The target is bacterial peptide deformylase.

Target sequence: MAILAISKLGNPILRQKAVPLTPAEIKKASFQQLIDDMFETMYDEPGIGLAAPQVGRSQQLVVMDCPGEGGFPKTVLINPTIQFYGPEQVEGWEGCLSVDGLRGKVTRPSTVRVTGLDRNAKPFDFEASGLYAVCIQHELDHLIGKLFIDRMTDFSTLTQMDEFQKYWQKEPASVI

Starting nanobody, numbered sequentially along the chain: EVQLVESGGGLVQAGGSLRLSCVASGIDVSKHVMAWYRQPPGNERDWVATIIRDFIYYADSVKGRFTVSRDNAKNTLYLQMNSLEPEDTATYYCWDLRNRIWGQGTLVTVSS

Predicted starting complex, target first:
Amino acid sequence: MAILAISKLGNPILRQKAVPLTPAEIKKASFQQLIDDMFETMYDEPGIGLAAPQVGRSQQLVVMDCPGEGGFPKTVLINPTIQFYGPEQVEGWEGCLSVDGLRGKVTRPSTVRVTGLDRNAKPFDFEASGLYAVCIQHELDHLIGKLFIDRMTDFSTLTQMDEFQKYWQKEPASVI
Amino acid sequence: EVQLVESGGGLVQAGGSLRLSCVASGIDVSKHVMAWYRQPPGNERDWVATIIRDFIYYADSVKGRFTVSRDNAKNTLYLQMNSLEPEDTATYYCWDLRNRIWGQGTLVTVSS
Repeated sequence: MAILAISKLGNPILRQKAVPLTPAEIKKASFQQLIDDMFETMYDEPGIGLAAPQVGRSQQLVVMDCPGEGGFPKTVLINPTIQFYGPEQVEGWEGCLSVDGLRGKVTRPSTVRVTGLDRNAKPFDFEASGLYAVCIQHELDHLIGKLFIDRMTDFSTLTQMDEFQKYWQKEPASVI
Repeated sequence: EVQLVESGGGLVQAGGSLRLSCVASGIDVSKHVMAWYRQPPGNERDWVATIIRDFIYYADSVKGRFTVSRDNAKNTLYLQMNSLEPEDTATYYCWDLRNRIWGQGTLVTVSS
């Protein structure tokens, strides 16, 4: 298993539309290794989600893991599509491994229905809520060249990490 | 070898406060997703809080009463518990996501 380099803000790959995978491509040993390397990279940073463009691969692959009742199960999303956005909104502070040292407040639907393929190229279709829903949206944005800073509506909340720790850490947090 | 050792539990009156410690060895707590869980007597282990980098997440039942902090120099994770209620009675555990390691736990008893 390998720790992969994180693509940082300004790298053009973060602004590209990622390419979907065929089932044959998903089943290749090299792609399965990429999935495992992405999980190890995510744990090493650490973060709770990671998209393939963030590790230099313009492919529609997301890994996520945040155990606990307030979190979500270990998840692999390939060729994901959000089919439905729930009506309720939630605001939270977000960070991103590719937007190093910055935090900002983002408002997102708190429920989504998502479809795609799992790591075995089997279809999934499920509804997520809370942090799970927010993280899915954050990570899927990477697959269309969007970052959390593109979803911010109040840029006065764009905050450096040390200032966030001093003044804002007690407010609700979402994705990092 | 990774080890997590919780301490600071005890008997406390409702409305009181306690601070729990989780001393880690074999990892750098600042570089891991760390969590607090609790297991009430005769019940399943419940999530309390998670810290990842500078983000901290709380269960609804403890928001505003419990605070997680970290002392990187001591490689220690803290749980400050205020306004304790009898329902907070449990064995409290520290948890490291990357290694999937639990501590042995520290018992907190809140009397009415």

Every structure and outcome here reflects how a prediction model sees the interface, and none comes from a laboratory measurement.

## Trial 1: I56→F

We begin in the binder's CDR2 loop with I56→F, which is predicted to weaken binding. Both side chains rest against target Q169. Elsewhere some contacts form, but binder F55 and Y57 lose their hold on target S174, so the larger ring may unsettle its neighbours. The starting design remains the incumbent, our best so far.

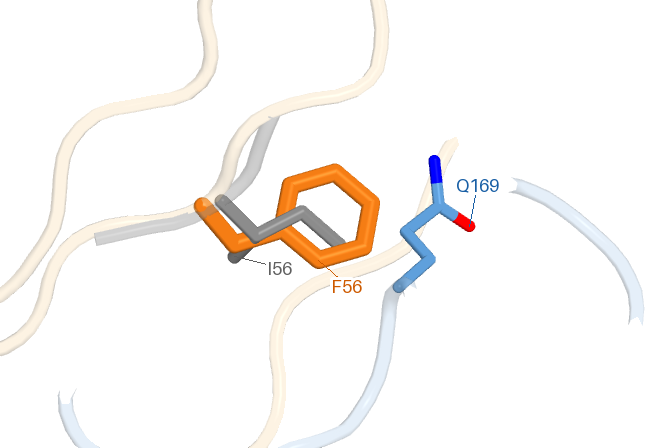
I56→F beside target Q169, with the old side chain gray, the new one orange and the target's residues blue. Here and below, any dashes link polar atoms that lie close in one sampled model; the text goes by what most predictions agree on, which may be fewer bonds.

## Trial 2: Y57→I

Next door in CDR2 we try Y57→I, and predicted affinity rises. Tyrosine lies against target L131 and A173 and hydrogen-bonds to the S174 backbone, whereas isoleucine only grazes the surface. However, binder T50 gains a hydrogen bond to the backbone of target P67, and binder R100 gains one to target Y43. Perhaps isoleucine lets the nanobody settle differently. We carry I57 forward.

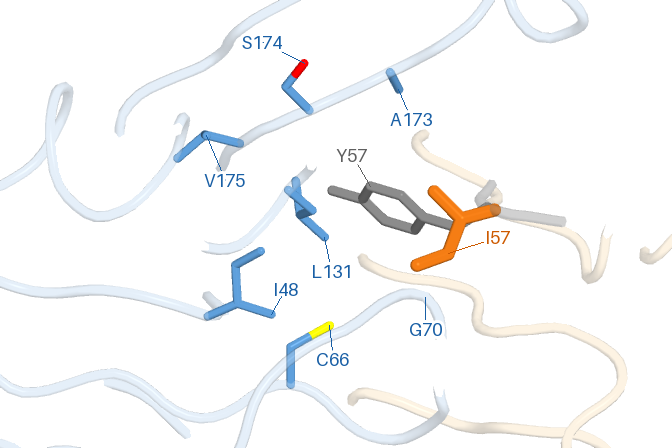
Y57→I among target residues including L131, A173 and S174.

## Trial 3: S30→A

In CDR1, S30→A leaves predicted binding about the same. Serine and alanine both just brush target P46, suggesting that the hydroxyl contributes little. The incumbent keeps S30.

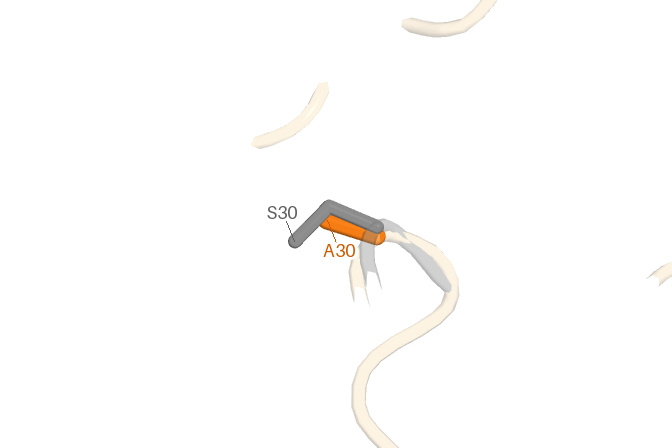
S30→A, with no target residue near enough to be drawn.

## Trial 4: R100→F

Moving to CDR3, R100→F brings a large predicted loss. Arginine hydrogen-bonds to target Y43 and forms a salt bridge with target D65, though it sits near the like charge of K74. Phenylalanine can make neither bond and finds no stable contact, while binder Y37 loses its hydrogen bond to the target's G68 backbone. Arginine's polar links apparently outweigh any repulsion, and it stays.

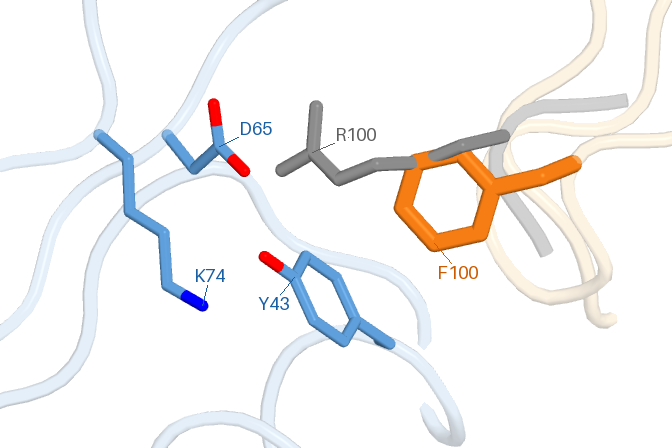
R100→F with target Y43, D65 and K74.

## Trial 5: I56→L

Back in CDR2, I56→L is predicted to improve binding. Leucine leans on target Q169 as isoleucine does, and binder I57 now reaches target V175. Since phenylalanine fares poorly here, shape may matter more than added hydrophobic bulk: leucine matches isoleucine in size but branches farther from the backbone. L56 joins the incumbent.

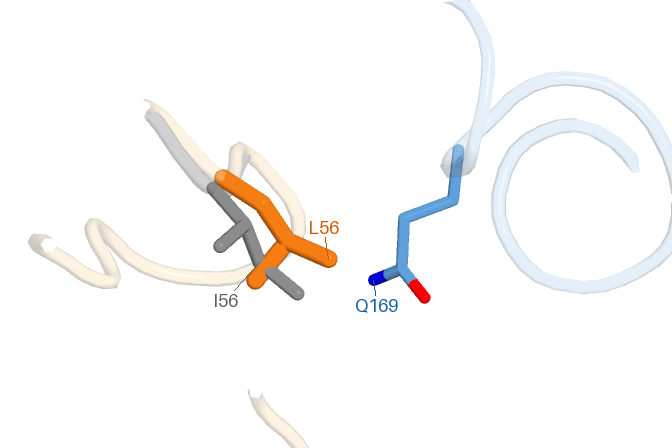
I56→L next to target Q169.

## Trial 6: L97→R

The CDR3 substitution L97→R is predicted to be harmless, though no real help. The binder's leucine nestles against target Y43, D65 and P67. Arginine keeps the Y43 contact and hydrogen-bonds to the backbone of target G47 and D65, while binder I57 slips off target V175. Trading packing for hydrogen bonds seems to come out even, and we retain leucine.

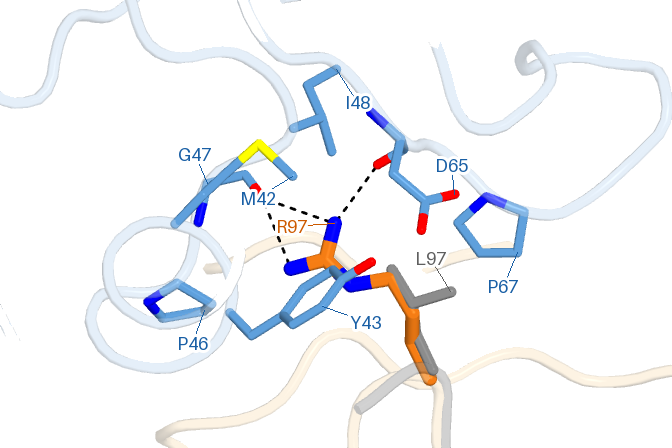
Binder L97→R amid target residues including Y43, G47, D65 and P67.

## Trial 7: I52→Q

With I52→Q in CDR2, predicted affinity falls sharply. The binder's isoleucine meets target I48, one hydrocarbon against another. Glutamine cannot be placed reliably, so we have no new contacts to read. A polar amide plausibly suits this greasy spot badly. I52 stays.

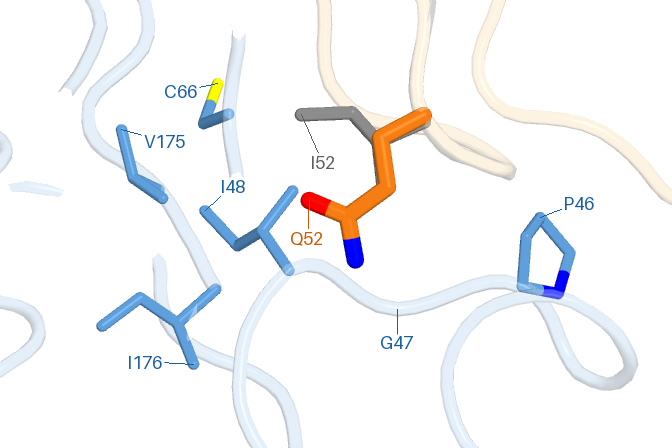
I52→Q near target residues including P46, G47 and I48.

## Trial 8: I57→P

Also in CDR2, I57→P is predicted to impair binding severely. Proline touches target V175 just as isoleucine does, but binder T50 loses its packing against target P67. Proline restricts the backbone and lacks an amide hydrogen, so the cost may lie in the shape of the chain. The incumbent stands.

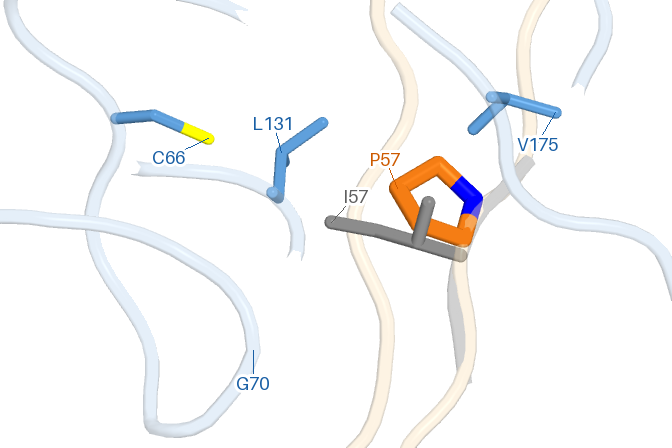
I57→P with target C66, G70, L131 and V175.

## Trial 9: F55→P

F55→P, in the same loop, is predicted to be very harmful. The phenyl ring sits among target W93, E94, G95, R103, F164 and V175, and proline gives up that whole site for a contact with Q169. Binder V33 and R53 also lose interactions with target P46. New contacts elsewhere apparently cannot make up for the missing ring and, perhaps, a distorted loop. We keep F55.

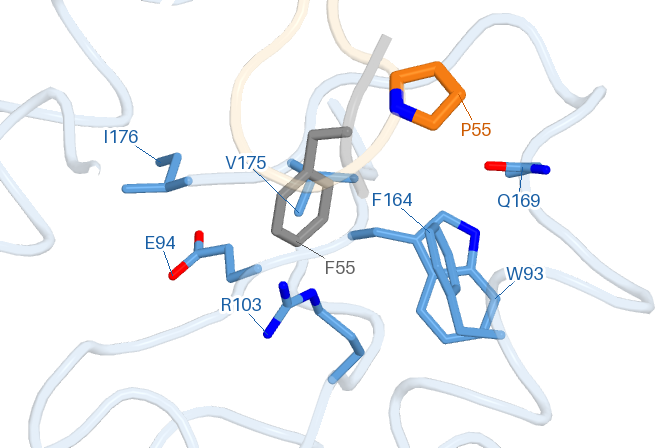
F55→P among target residues including W93, R103, F164 and Q169.

## Trial 10: R53→K

Predicted affinity holds roughly steady with R53→K in CDR2. Arginine forms a salt bridge with target E45 and hydrogen-bonds to the backbone of E45 and P46, but lies near the positive target R103. Lysine instead rests on target M161. Relief from repulsion and the new packing may offset the lost bonds. The incumbent retains R53.

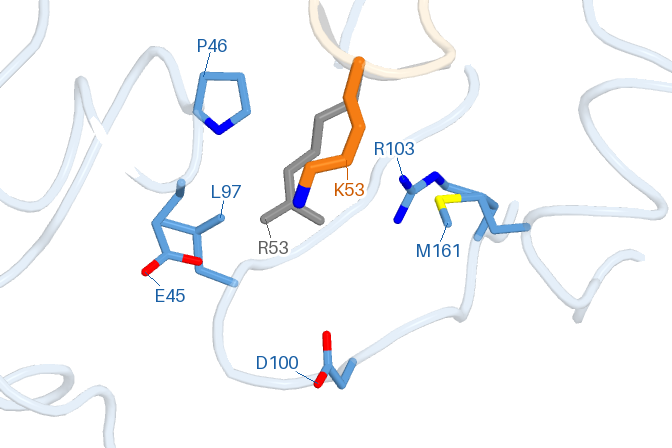
R53→K with target residues including E45, P46, R103 and M161.

## Trial 11: L97→M

Returning to CDR3, L97→M is predicted to weaken binding greatly. Methionine touches the same target residues as leucine: Y43, D65 and P67. The only other difference is that binder R100 is no longer near the like charge of target K74, so the contacts do not explain this result. Leucine stays.

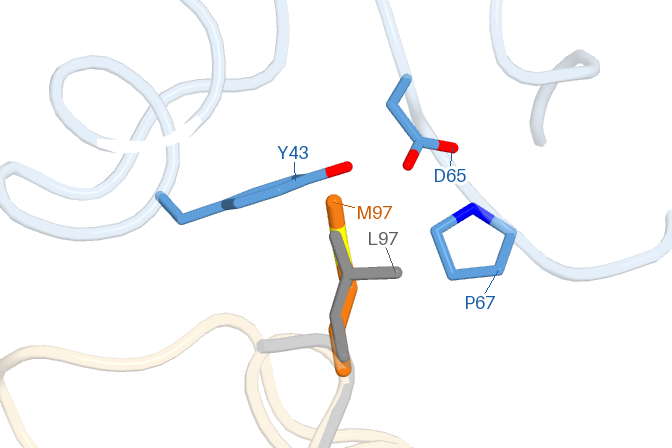
Binder L97→M beside target Y43, D65 and P67.

## Trial 12: D54→L

In CDR2, D54→L produces a steep predicted loss. Leucine preserves the packing against target M161, F164 and Q165, along with the backbone hydrogen bond to Q169. What disappears is aspartate's salt bridge to target R103, which points to the negative charge as the valuable feature. We keep D54.

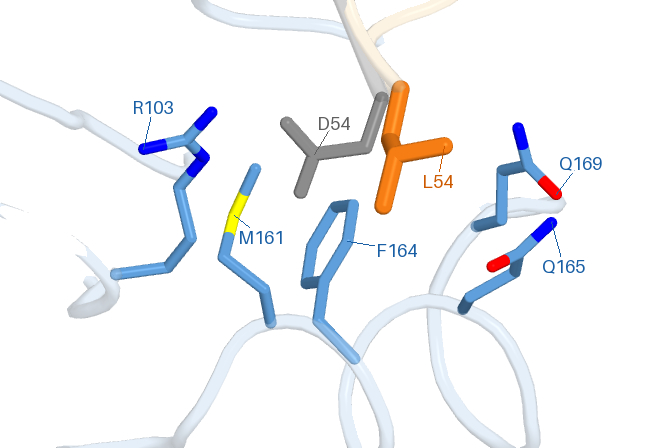
D54→L with target R103, M161, F164, Q165 and Q169.

## Trial 13: W95→V

The CDR3 substitution W95→V is predicted to impair binding. Tryptophan only skims target P67, and valine makes no lasting contact. Binder R98 gains interactions, but binder V33 parts from target P46, and binder Y37 and W47 lose contacts with target G68. The big ring may brace the surrounding binding surface. W95 remains.

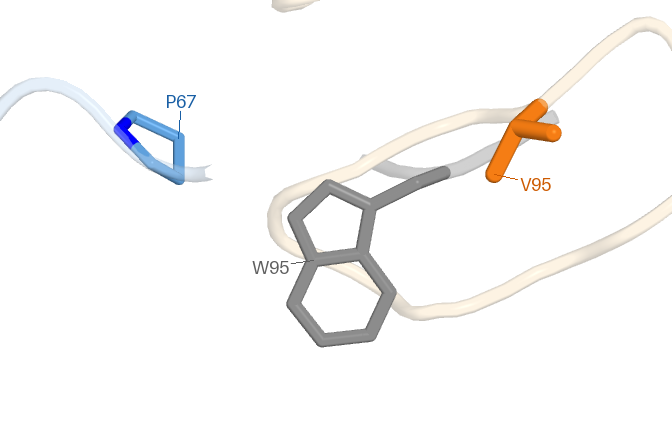
W95→V near target P67.

## Trial 14: H32→L

Over in CDR1, H32→L is predicted to strengthen binding. Histidine and leucine each make only glancing contact with target P46, so the contacts offer no explanation. An effect on the loop's own conformation is possible, but that is a guess. L32 enters the incumbent.

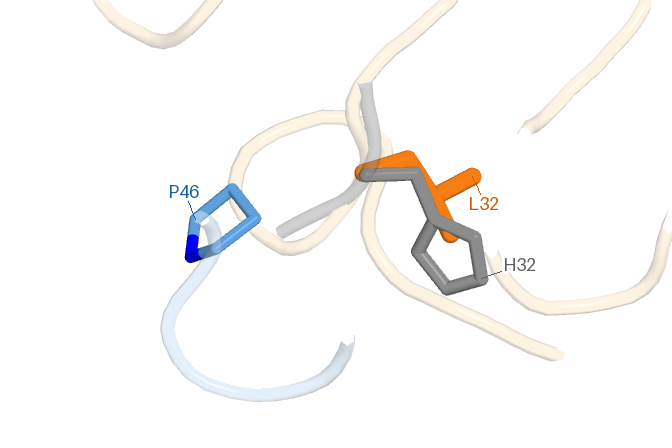
H32→L beside target P46.

## Trial 15: I52→V

I52→V in CDR2 makes little difference to predicted affinity. Valine is a carbon shorter but still reaches target I48. Set beside the glutamine result, this suggests that hydrophobic character matters more here than exact size. The incumbent keeps isoleucine.

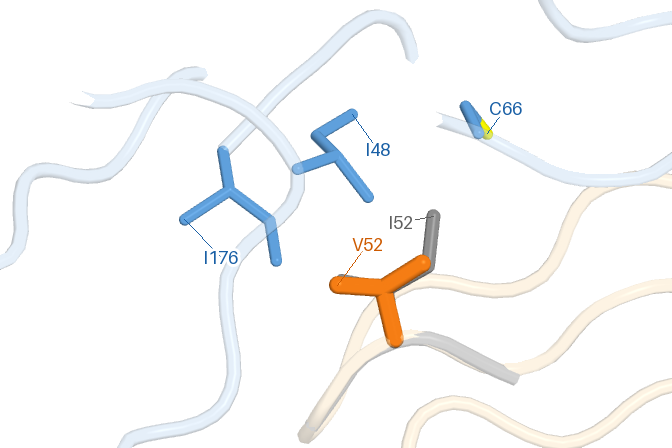
I52→V with target I48, C66 and I176.

## Trial 16: R98→N

With R98→N in CDR3, predicted affinity falls a long way. Arginine lies along target Y43 and D44 and forms a salt bridge with D44. Asparagine's placement is uncertain, but a short, neutral side chain presumably cannot replace that reach and charge. R98 stays.

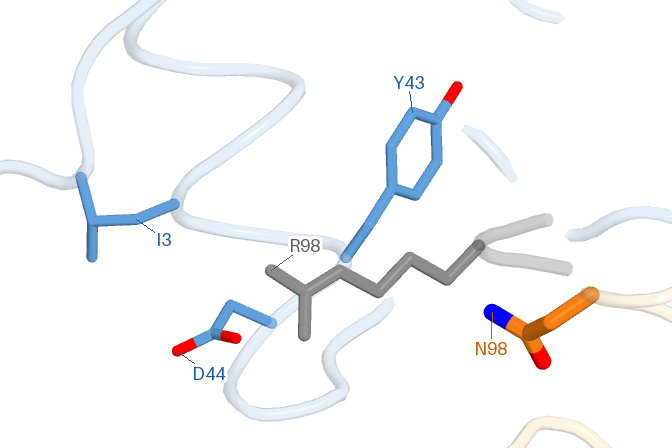
R98→N near target I3, Y43 and D44.

## What this target wants

The best design overall carries H32→L, I56→L and Y57→I. It shows a large predicted gain over the start, and its interface is modelled with confidence.

Final sequence: EVQLVESGGGLVQAGGSLRLSCVASGIDVSKLVMAWYRQPPGNERDWVATIIRDFLIYADSVKGRFTVSRDNAKNTLYLQMNSLEPEDTATYYCWDLRNRIWGQGTLVTVSS

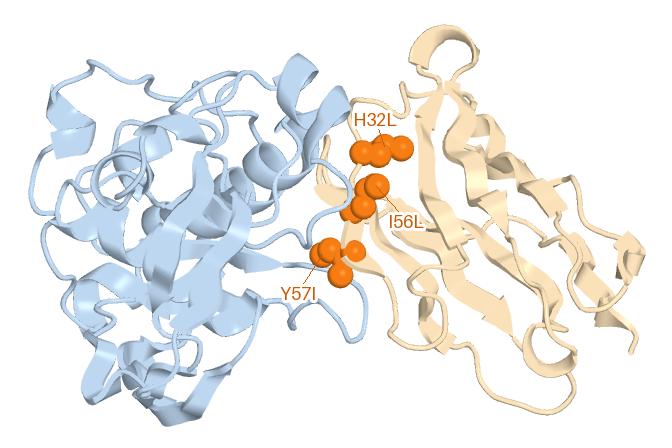
The whole final complex, with the target pale blue, the binder pale orange and the side chains from H32→L, I56→L and Y57→I as orange spheres.

In the binder's CDR2, the predictions favor a branched hydrophobic residue at 52 against target I48, a negative charge at 54 facing target R103, and phenylalanine at 55 by target W93 and F164. Position 53 accepts arginine or lysine. In CDR3, they favor arginines at 98 and 100, paired with target D44 and D65 respectively, and leucine or arginine at 97. Binder V33, W47 and T50 also contact the target, but go untested.

The predicted gains all come from positions with light contact: leucine at 32 and 56, and isoleucine at 57. The substitutions to avoid are proline at 55 or 57, glutamine at 52, phenylalanine at 56, valine for the tryptophan at 95, methionine at 97, and those that remove the charge at 54, 98 or 100. Overall, the predictions favor preserving those salt bridges and the hydrophobic anchors while adjusting side-chain shape around them.